# Side-chain substitutions in a minibinder against an FHA domain-containing protein

The target was an FHA domain-containing protein from an Acidobacteriota bacterium.

Target sequence: MIPSSRLALPNDKTITISVISGRSKGLAHRITNPKNSIGNIGSGANIEIDDPRVSSLHCAVGVTEDTVRLCDLDSTNGTYVNDERVQATNLEHLSEFCVGSTVLLVTILPKRPTDIR

Starting binder sequence: HVMRYSDAELELIVTLLRAARALPPEYREMAKEVTTATIELYAEAGMSAEEVFRFVRENFPGALRVMIEKLEGEENRGTREYLERVLQ

The two are predicted to dock like this:
Amino acid sequence: MIPSSRLALPNDKTITISVISGRSKGLAHRITNPKNSIGNIGSGANIEIDDPRVSSLHCAVGVTEDTVRLCDLDSTNGTYVNDERVQATNLEHLSEFCVGSTVLLVTILPKRPTDIR
Amino acid sequence: HVMRYSDAELELIVTLLRAARALPPEYREMAKEVTTATIELYAEAGMSAEEVFRFVRENFPGALRVMIEKLEGEENRGTREYLERVLQ
Repeated sequence: MIPSSRLALPNDKTITISVISGRSKGLAHRITNPKNSIGNIGSGANIEIDDPRVSSLHCAVGVTEDTVRLCDLDSTNGTYVNDERVQATNLEHLSEFCVGSTVLLVTILPKRPTDIR
Repeated sequence: HVMRYSDAELELIVTLLRAARALPPEYREMAKEVTTATIELYAEAGMSAEEVFRFVRENFPGALRVMIEKLEGEENRGTREYLERVLQ
């Protein structure tokens, strides 16, 4: 639950949400917006997951200068971190979370100095 | 801003993540560092399984040997055997 006024992409980090298990495995989304909804195929979410157990508006990842926060959006089947259902939690580099039968990975990496412009 | 990991890239990343969870606590950060470096070096898509294995073997052979040595038990046999193949 991050207020809209605090949402901002950090200048010094690249944040990626990747699917590491499930029908959509391999897809990786480099985050370019501070709000990122996650939902099933056809939902219109920012990140669409091919998983029938994933709700149309399942969860969202919100980003501030110093946090990456996962929030469940009243999903039918829940959002899980470390096999426990969560309403909201902060994510760290290499955190995993599960929606339906799909596992996602968060990476939070420094931007390379020679690539900064 | 959307890309796709190959099956070989994913298998290594997932195996390293599982190793990090299964290793004794003092080796978990090492496994995470290998995973992080692997992801950074994959910036481009499309490596074959052999290219992935050669890259990790050339860049992290000592870390792989430690992980193989410290992953104990039958439940970790698959992970250990995979890492042994990477090191070969």

All structures and binding outcomes described here were computed, and no experimental measurement supports them.

## The binder's strand and loop, and the helices beside them

The first design made the substitution Y5F in the loop after the binder's strand, where Y5 lay against target A28 and formed a backbone hydrogen bond with target G26. The predicted effect, relative to the starting baseline, was to reduce binding. F5 kept both interactions and also touched target G26, while binder H1 lost contact with target T32. These contacts did not readily explain the decline, although the tyrosine hydroxyl may have suited a partly exposed site.

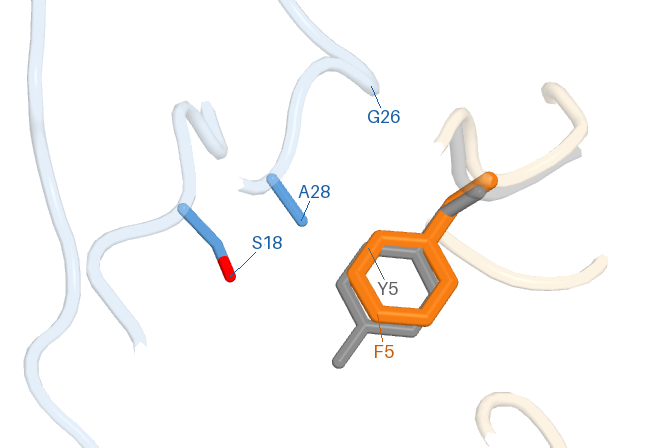
Y5F beside target S18, G26 and A28, with the old side chain in gray, the new one in orange and the target residues in blue. Each close-up shows one of several predicted models, with close polar atoms joined by dashes; a bond that most other predictions lack is treated as absent in the text.

In the binder's second helix, I39Q replaced an isoleucine that only grazed target L94, L105, T107 and L109. With I39Q applied, predicted binding was reduced. Q39 rested against target T107, but binder L17 lost its contact with target L94. A polar amide was probably a poor match for this leucine-rich surface.

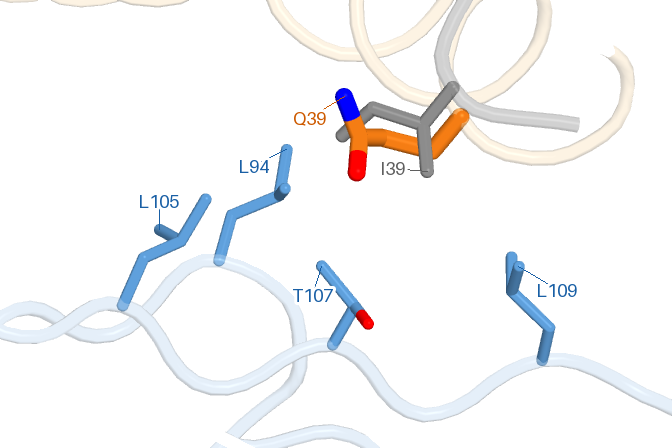
I39Q with target L94, L105, T107 and L109.

R4S shortened a strand residue that hydrogen-bonded to the backbone of target K25 and lay across target G26 and L27. In the predictions, the substitution appeared neutral, and it was not carried forward. S4 barely reached target G26, and binder H1 lost contact with target T32. The arginine's contacts therefore seemed to contribute little.

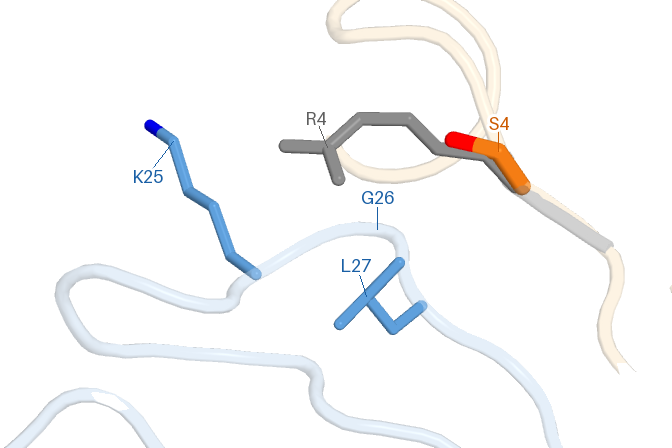
R4S with target K25, G26 and L27.

The next design carried T36A, at a second-helix threonine that hydrogen-bonded to target H93. It was predicted to underperform the baseline by a wide margin. No reliable bound arrangement emerged, so the contacts of A36 could not be described. Alanine has no hydroxyl, and one reasonable inference was that the bond to H93 had helped to position the helix.

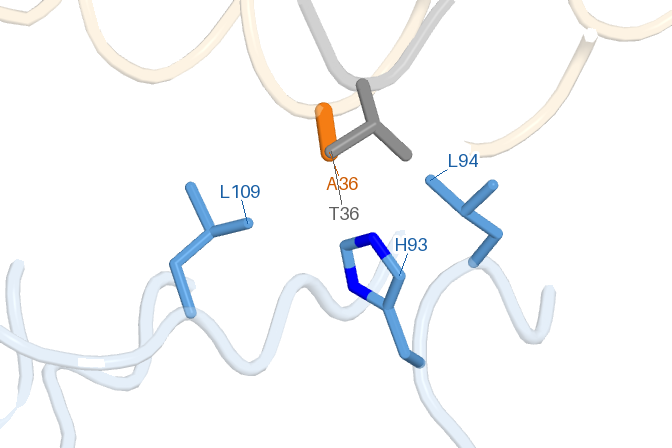
T36A with target H93, L94 and L109.

In the binder's first helix, L10E replaced a leucine nestled against target I20, K25 and G26. Its computed effect was to reduce binding sharply. Of those partners E10 kept only K25; binder H1 also parted from target T32, and binder R4 from target G26. The likely cost lay in giving up hydrophobic contact with I20, compounded by placing a charge where water had limited access.

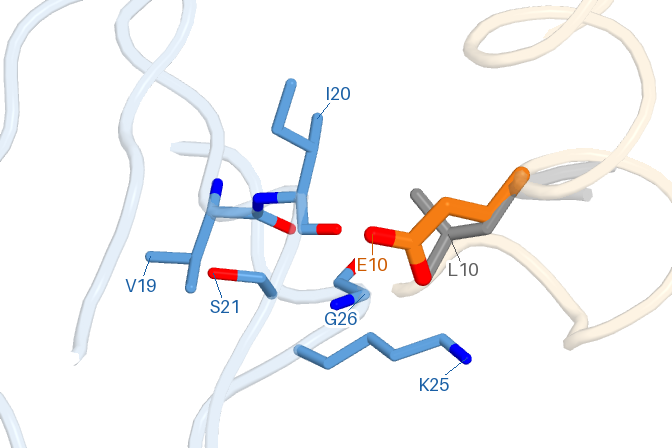
L10E with target V19, I20, S21, K25 and G26.

H1W altered the binder's first residue, which paired through its backbone with target R30 and touched target T32. With tryptophan in place, predicted binding was maintained, and the baseline kept H1. W1 preserved the backbone bond and leaned on R30 instead of T32. Binder E44 gained a salt bridge to target R30, while binder M3 lost its packing against target A28. These shifts may have cancelled, or the backbone bond may have been what mattered here.

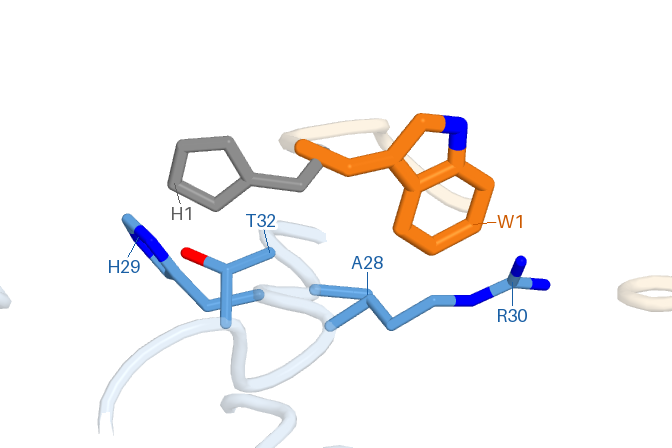
H1W with target A28, H29, R30 and T32.

Further along the strand, M3F replaced a methionine that met target A28 through both packing and a backbone hydrogen bond. In the model, the substitution appeared to boost binding, and this design became the baseline. F3 retained both interactions and added contact with target T16, although binder H1 no longer touched target T32. The broad, rigid ring probably covered the face of the target's strands better than flexible methionine, with the small A28 leaving it room.

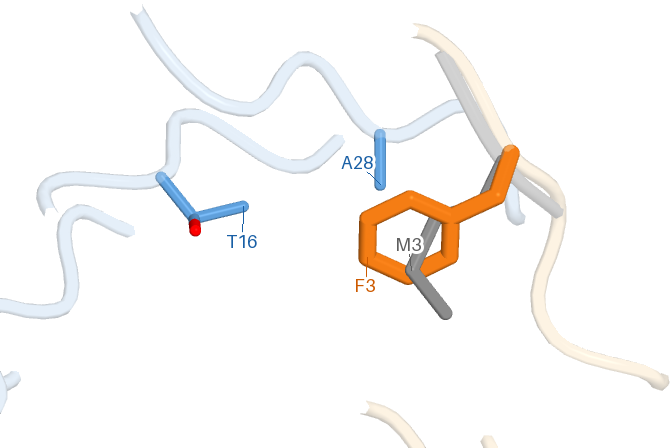
M3F with target T16 and A28.

On the baseline carrying F3, Y5S replaced a tyrosine that lay over target S18 and A28 and bonded to the backbone of target G26. The design fell short of the baseline in predicted binding. S5 kept the backbone bond and nothing else. A hydroxyl on a short side chain apparently could not stand in for the full tyrosine.

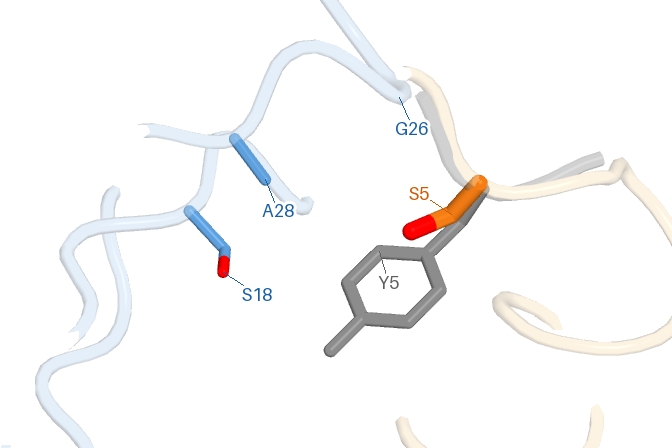
Y5S with target S18, G26 and A28.

F3E then exchanged the ring that covered target T16 and A28 for a carboxylate. The modelled effect was to weaken binding. E3 still bonded to the backbone of A28 but packed against neither residue, while binder Y5 gained contact with target G26. Together with M3F, this suggested that position 3 needed nonpolar bulk as well as strand pairing.

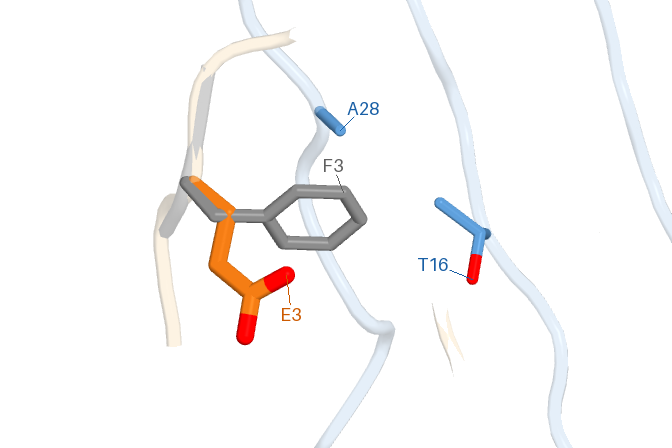
F3E with target T16 and A28.

## The helices and the target's hydrophobic surface

I39E replaced a binder isoleucine that, in this baseline, sat against target T107. With glutamate there, predicted binding was greatly reduced. E39 still touched T107, and binder F3 gained contact with target R30, so the contacts alone did not account for the loss. Shielding a charge from water generally costs more than shielding an amide, which could explain why glutamate fared worse than glutamine had near the target's leucines.

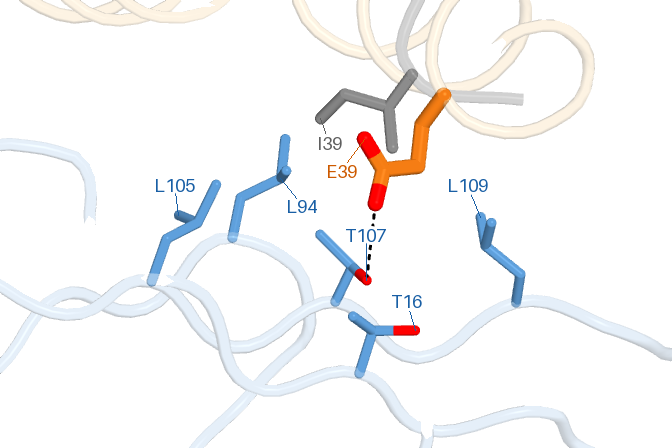
I39E with target T16, L94, L105, T107 and L109.

In the binder's first helix, L17P replaced a leucine that met target L94 and L105. By prediction, it severely compromised binding. P17 reached only L94, and binder K32 lost its own contact with that residue. Binder V14 gained contact with target I20, and binder R18 a salt bridge to target E96, without making up the difference. Proline lacks the amide hydrogen that a helix uses, so distortion may have added to the lost packing.

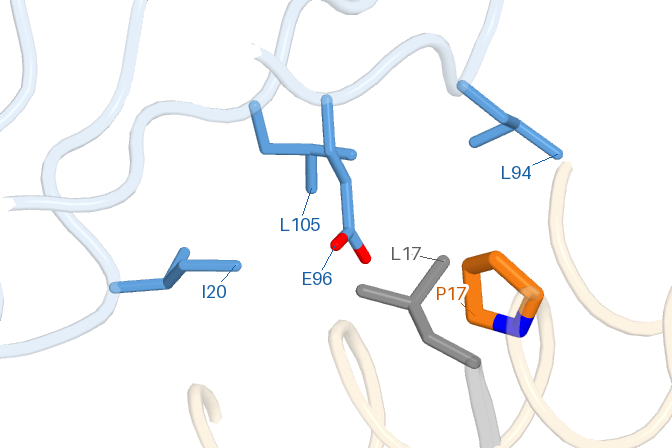
L17P with target I20, L94, E96 and L105.

L10A trimmed the binder leucine that now contacted target I20 and K25. In computed binding, the design stood far below the baseline. A10 touched only K25, although binder V14 picked up a contact with I20. Because alanine introduced no charge, the simplest reading of both L10A and L10E was that this site needed a nonpolar side chain long enough to reach I20.

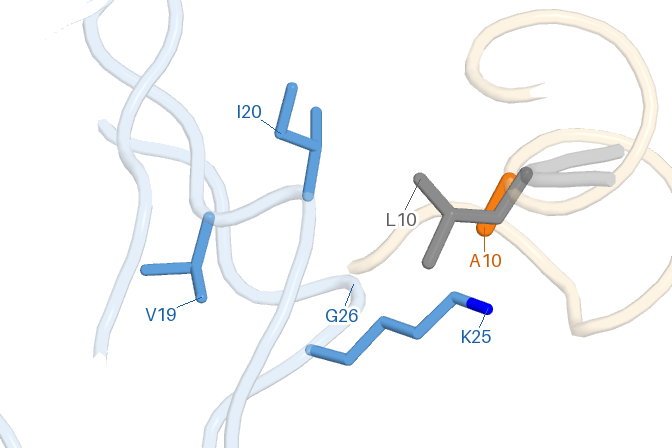
L10A with target V19, I20, K25 and G26.

## The end of the second helix, the strand and the loop

A45L enlarged a residue in the binder's second helix that had no consistent contact with the target. It did essentially nothing to predicted binding, and the baseline kept alanine. L45 merely brushed target R112, so the added hydrophobic surface probably found too little to cover.

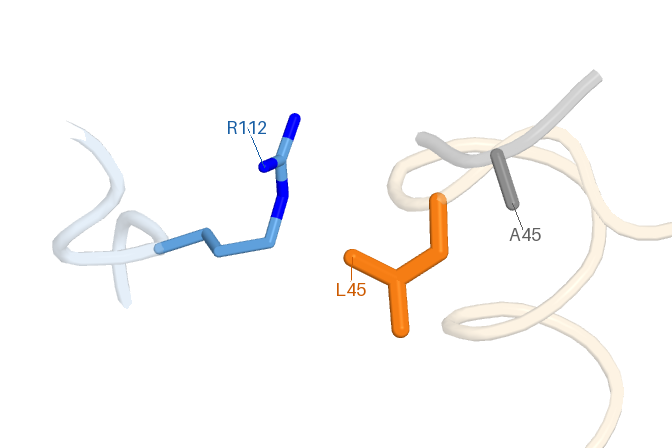
A45L with target R112.

Back on the strand, R4K replaced the arginine that bonded to the backbone of target K25 and lay along target G26 and L27. With lysine substituted, binding was expected to be maintained, and the baseline was unchanged. K4 kept only the contact with G26. As with serine, the hydrogen bond seemed dispensable, perhaps because water could readily replace it.

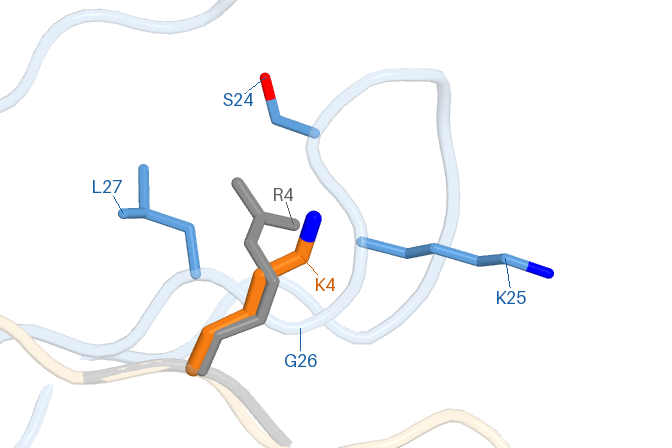
R4K with target S24, K25, G26 and L27.

E44Y replaced a second-helix glutamate that formed a salt bridge with target R112. The calculations indicated stronger binding, and the substitution joined M3F in the baseline. Y44 lay against target T14, L109 and R112, and its backbone hydrogen-bonded to that of target I116. The ring probably filled a space between the target's strands and its C-terminal loop, gaining more from burial than the salt bridge had supplied.

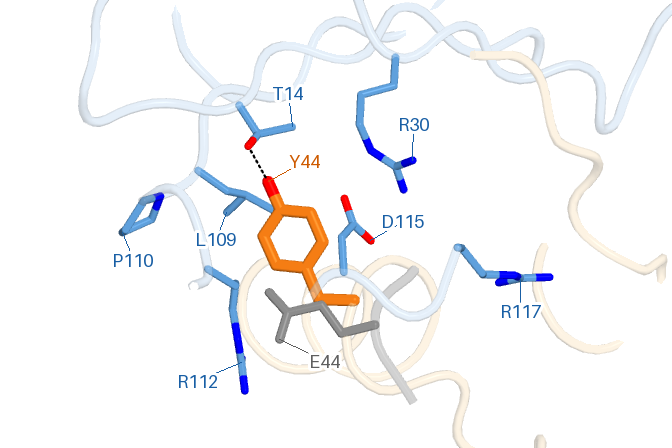
E44Y with nearby target residues, including T14, R30, L109 and R112.

On this baseline, Y5G removed a side chain that spanned target S18, G26 and A28. The design was predicted to trail the baseline by a large margin. G5 retained only its backbone bond to G26, and the backbone of binder A43 lost a hydrogen bond to target R30. Glycine, like serine, gave up the ring's packing, and it may also have loosened the loop.

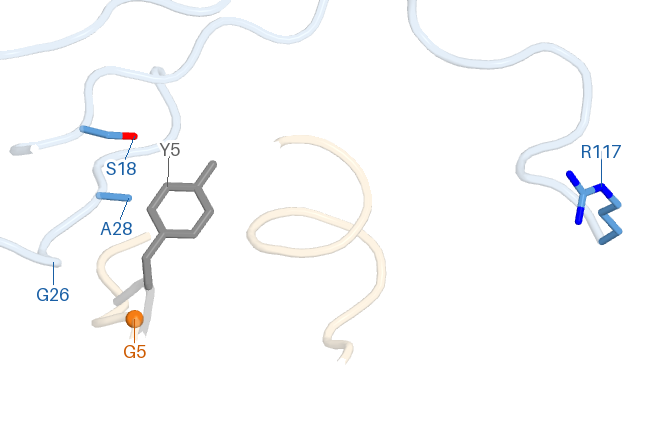
Y5G with target S18, G26, A28 and R117.

R4M replaced the arginine that touched target G26 and L27, bonded to the backbone of target K25 and now also bonded through its own backbone to target R117. Its effect on modelled binding was negligible, and it was not adopted. M4 kept the packing against G26 and L27 but neither hydrogen bond. With serine, lysine and methionine all tolerated, neither charge nor length appeared important here.

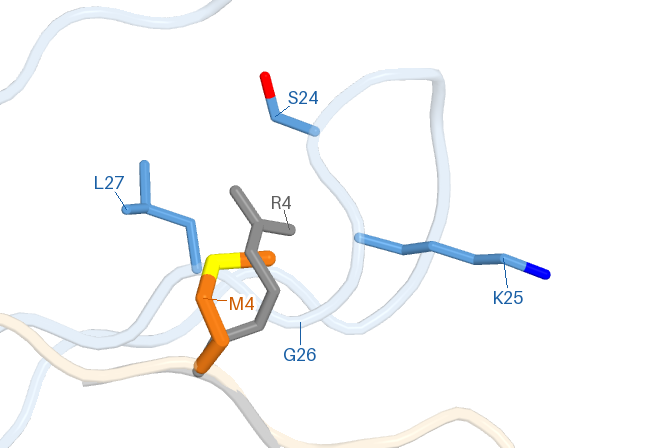
R4M with target S24, K25, G26 and L27.

## The interface as a whole

The best design carried M3F and E44Y. It was predicted to bind better than the starting design, and its interface was modelled with confidence.

Final binder sequence: HVFRYSDAELELIVTLLRAARALPPEYREMAKEVTTATIELYAYAGMSAEEVFRFVRENFPGALRVMIEKLEGEENRGTREYLERVLQ

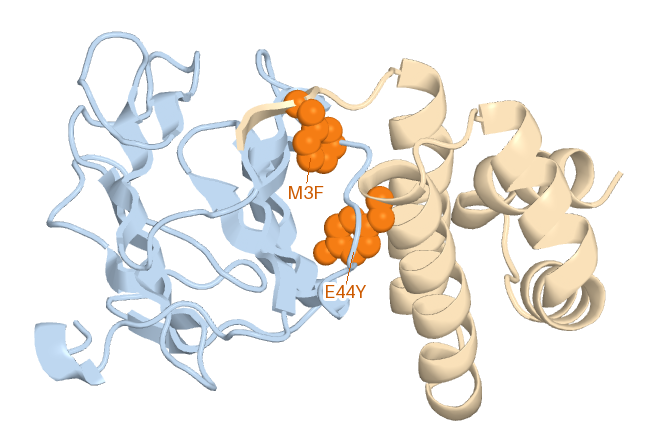
The whole final complex, with the target in pale blue, the binder in pale orange and the substituted side chains F3 and Y44 as orange spheres.

The predictions favored a binder whose strand and loop paired with the backbone of target G26, A28 and R30 and laid aromatic rings over the neighboring surface. Phenylalanine at binder position 3 covered target T16 and A28, and tyrosine at position 5 was preferred to phenylalanine, serine and glycine. Another tyrosine, at position 44, did better against target T14, L109 and R112 than a salt-bridging glutamate.

On the binder's helices, the predictions favored keeping sizeable aliphatic side chains: L10 against target I20, L17 against target L94 and L105, and I39 against target T107. They also favored keeping T36, the hydrogen-bonding partner of target H93. Binder positions 1, 4 and 45 tolerated the substitutions tried but gained nothing from them. For predicted binding, the changes to avoid were a negative charge at position 3, 10 or 39, a polar amide at 39, proline at 17, and a shortened side chain at 5, 10 or 36.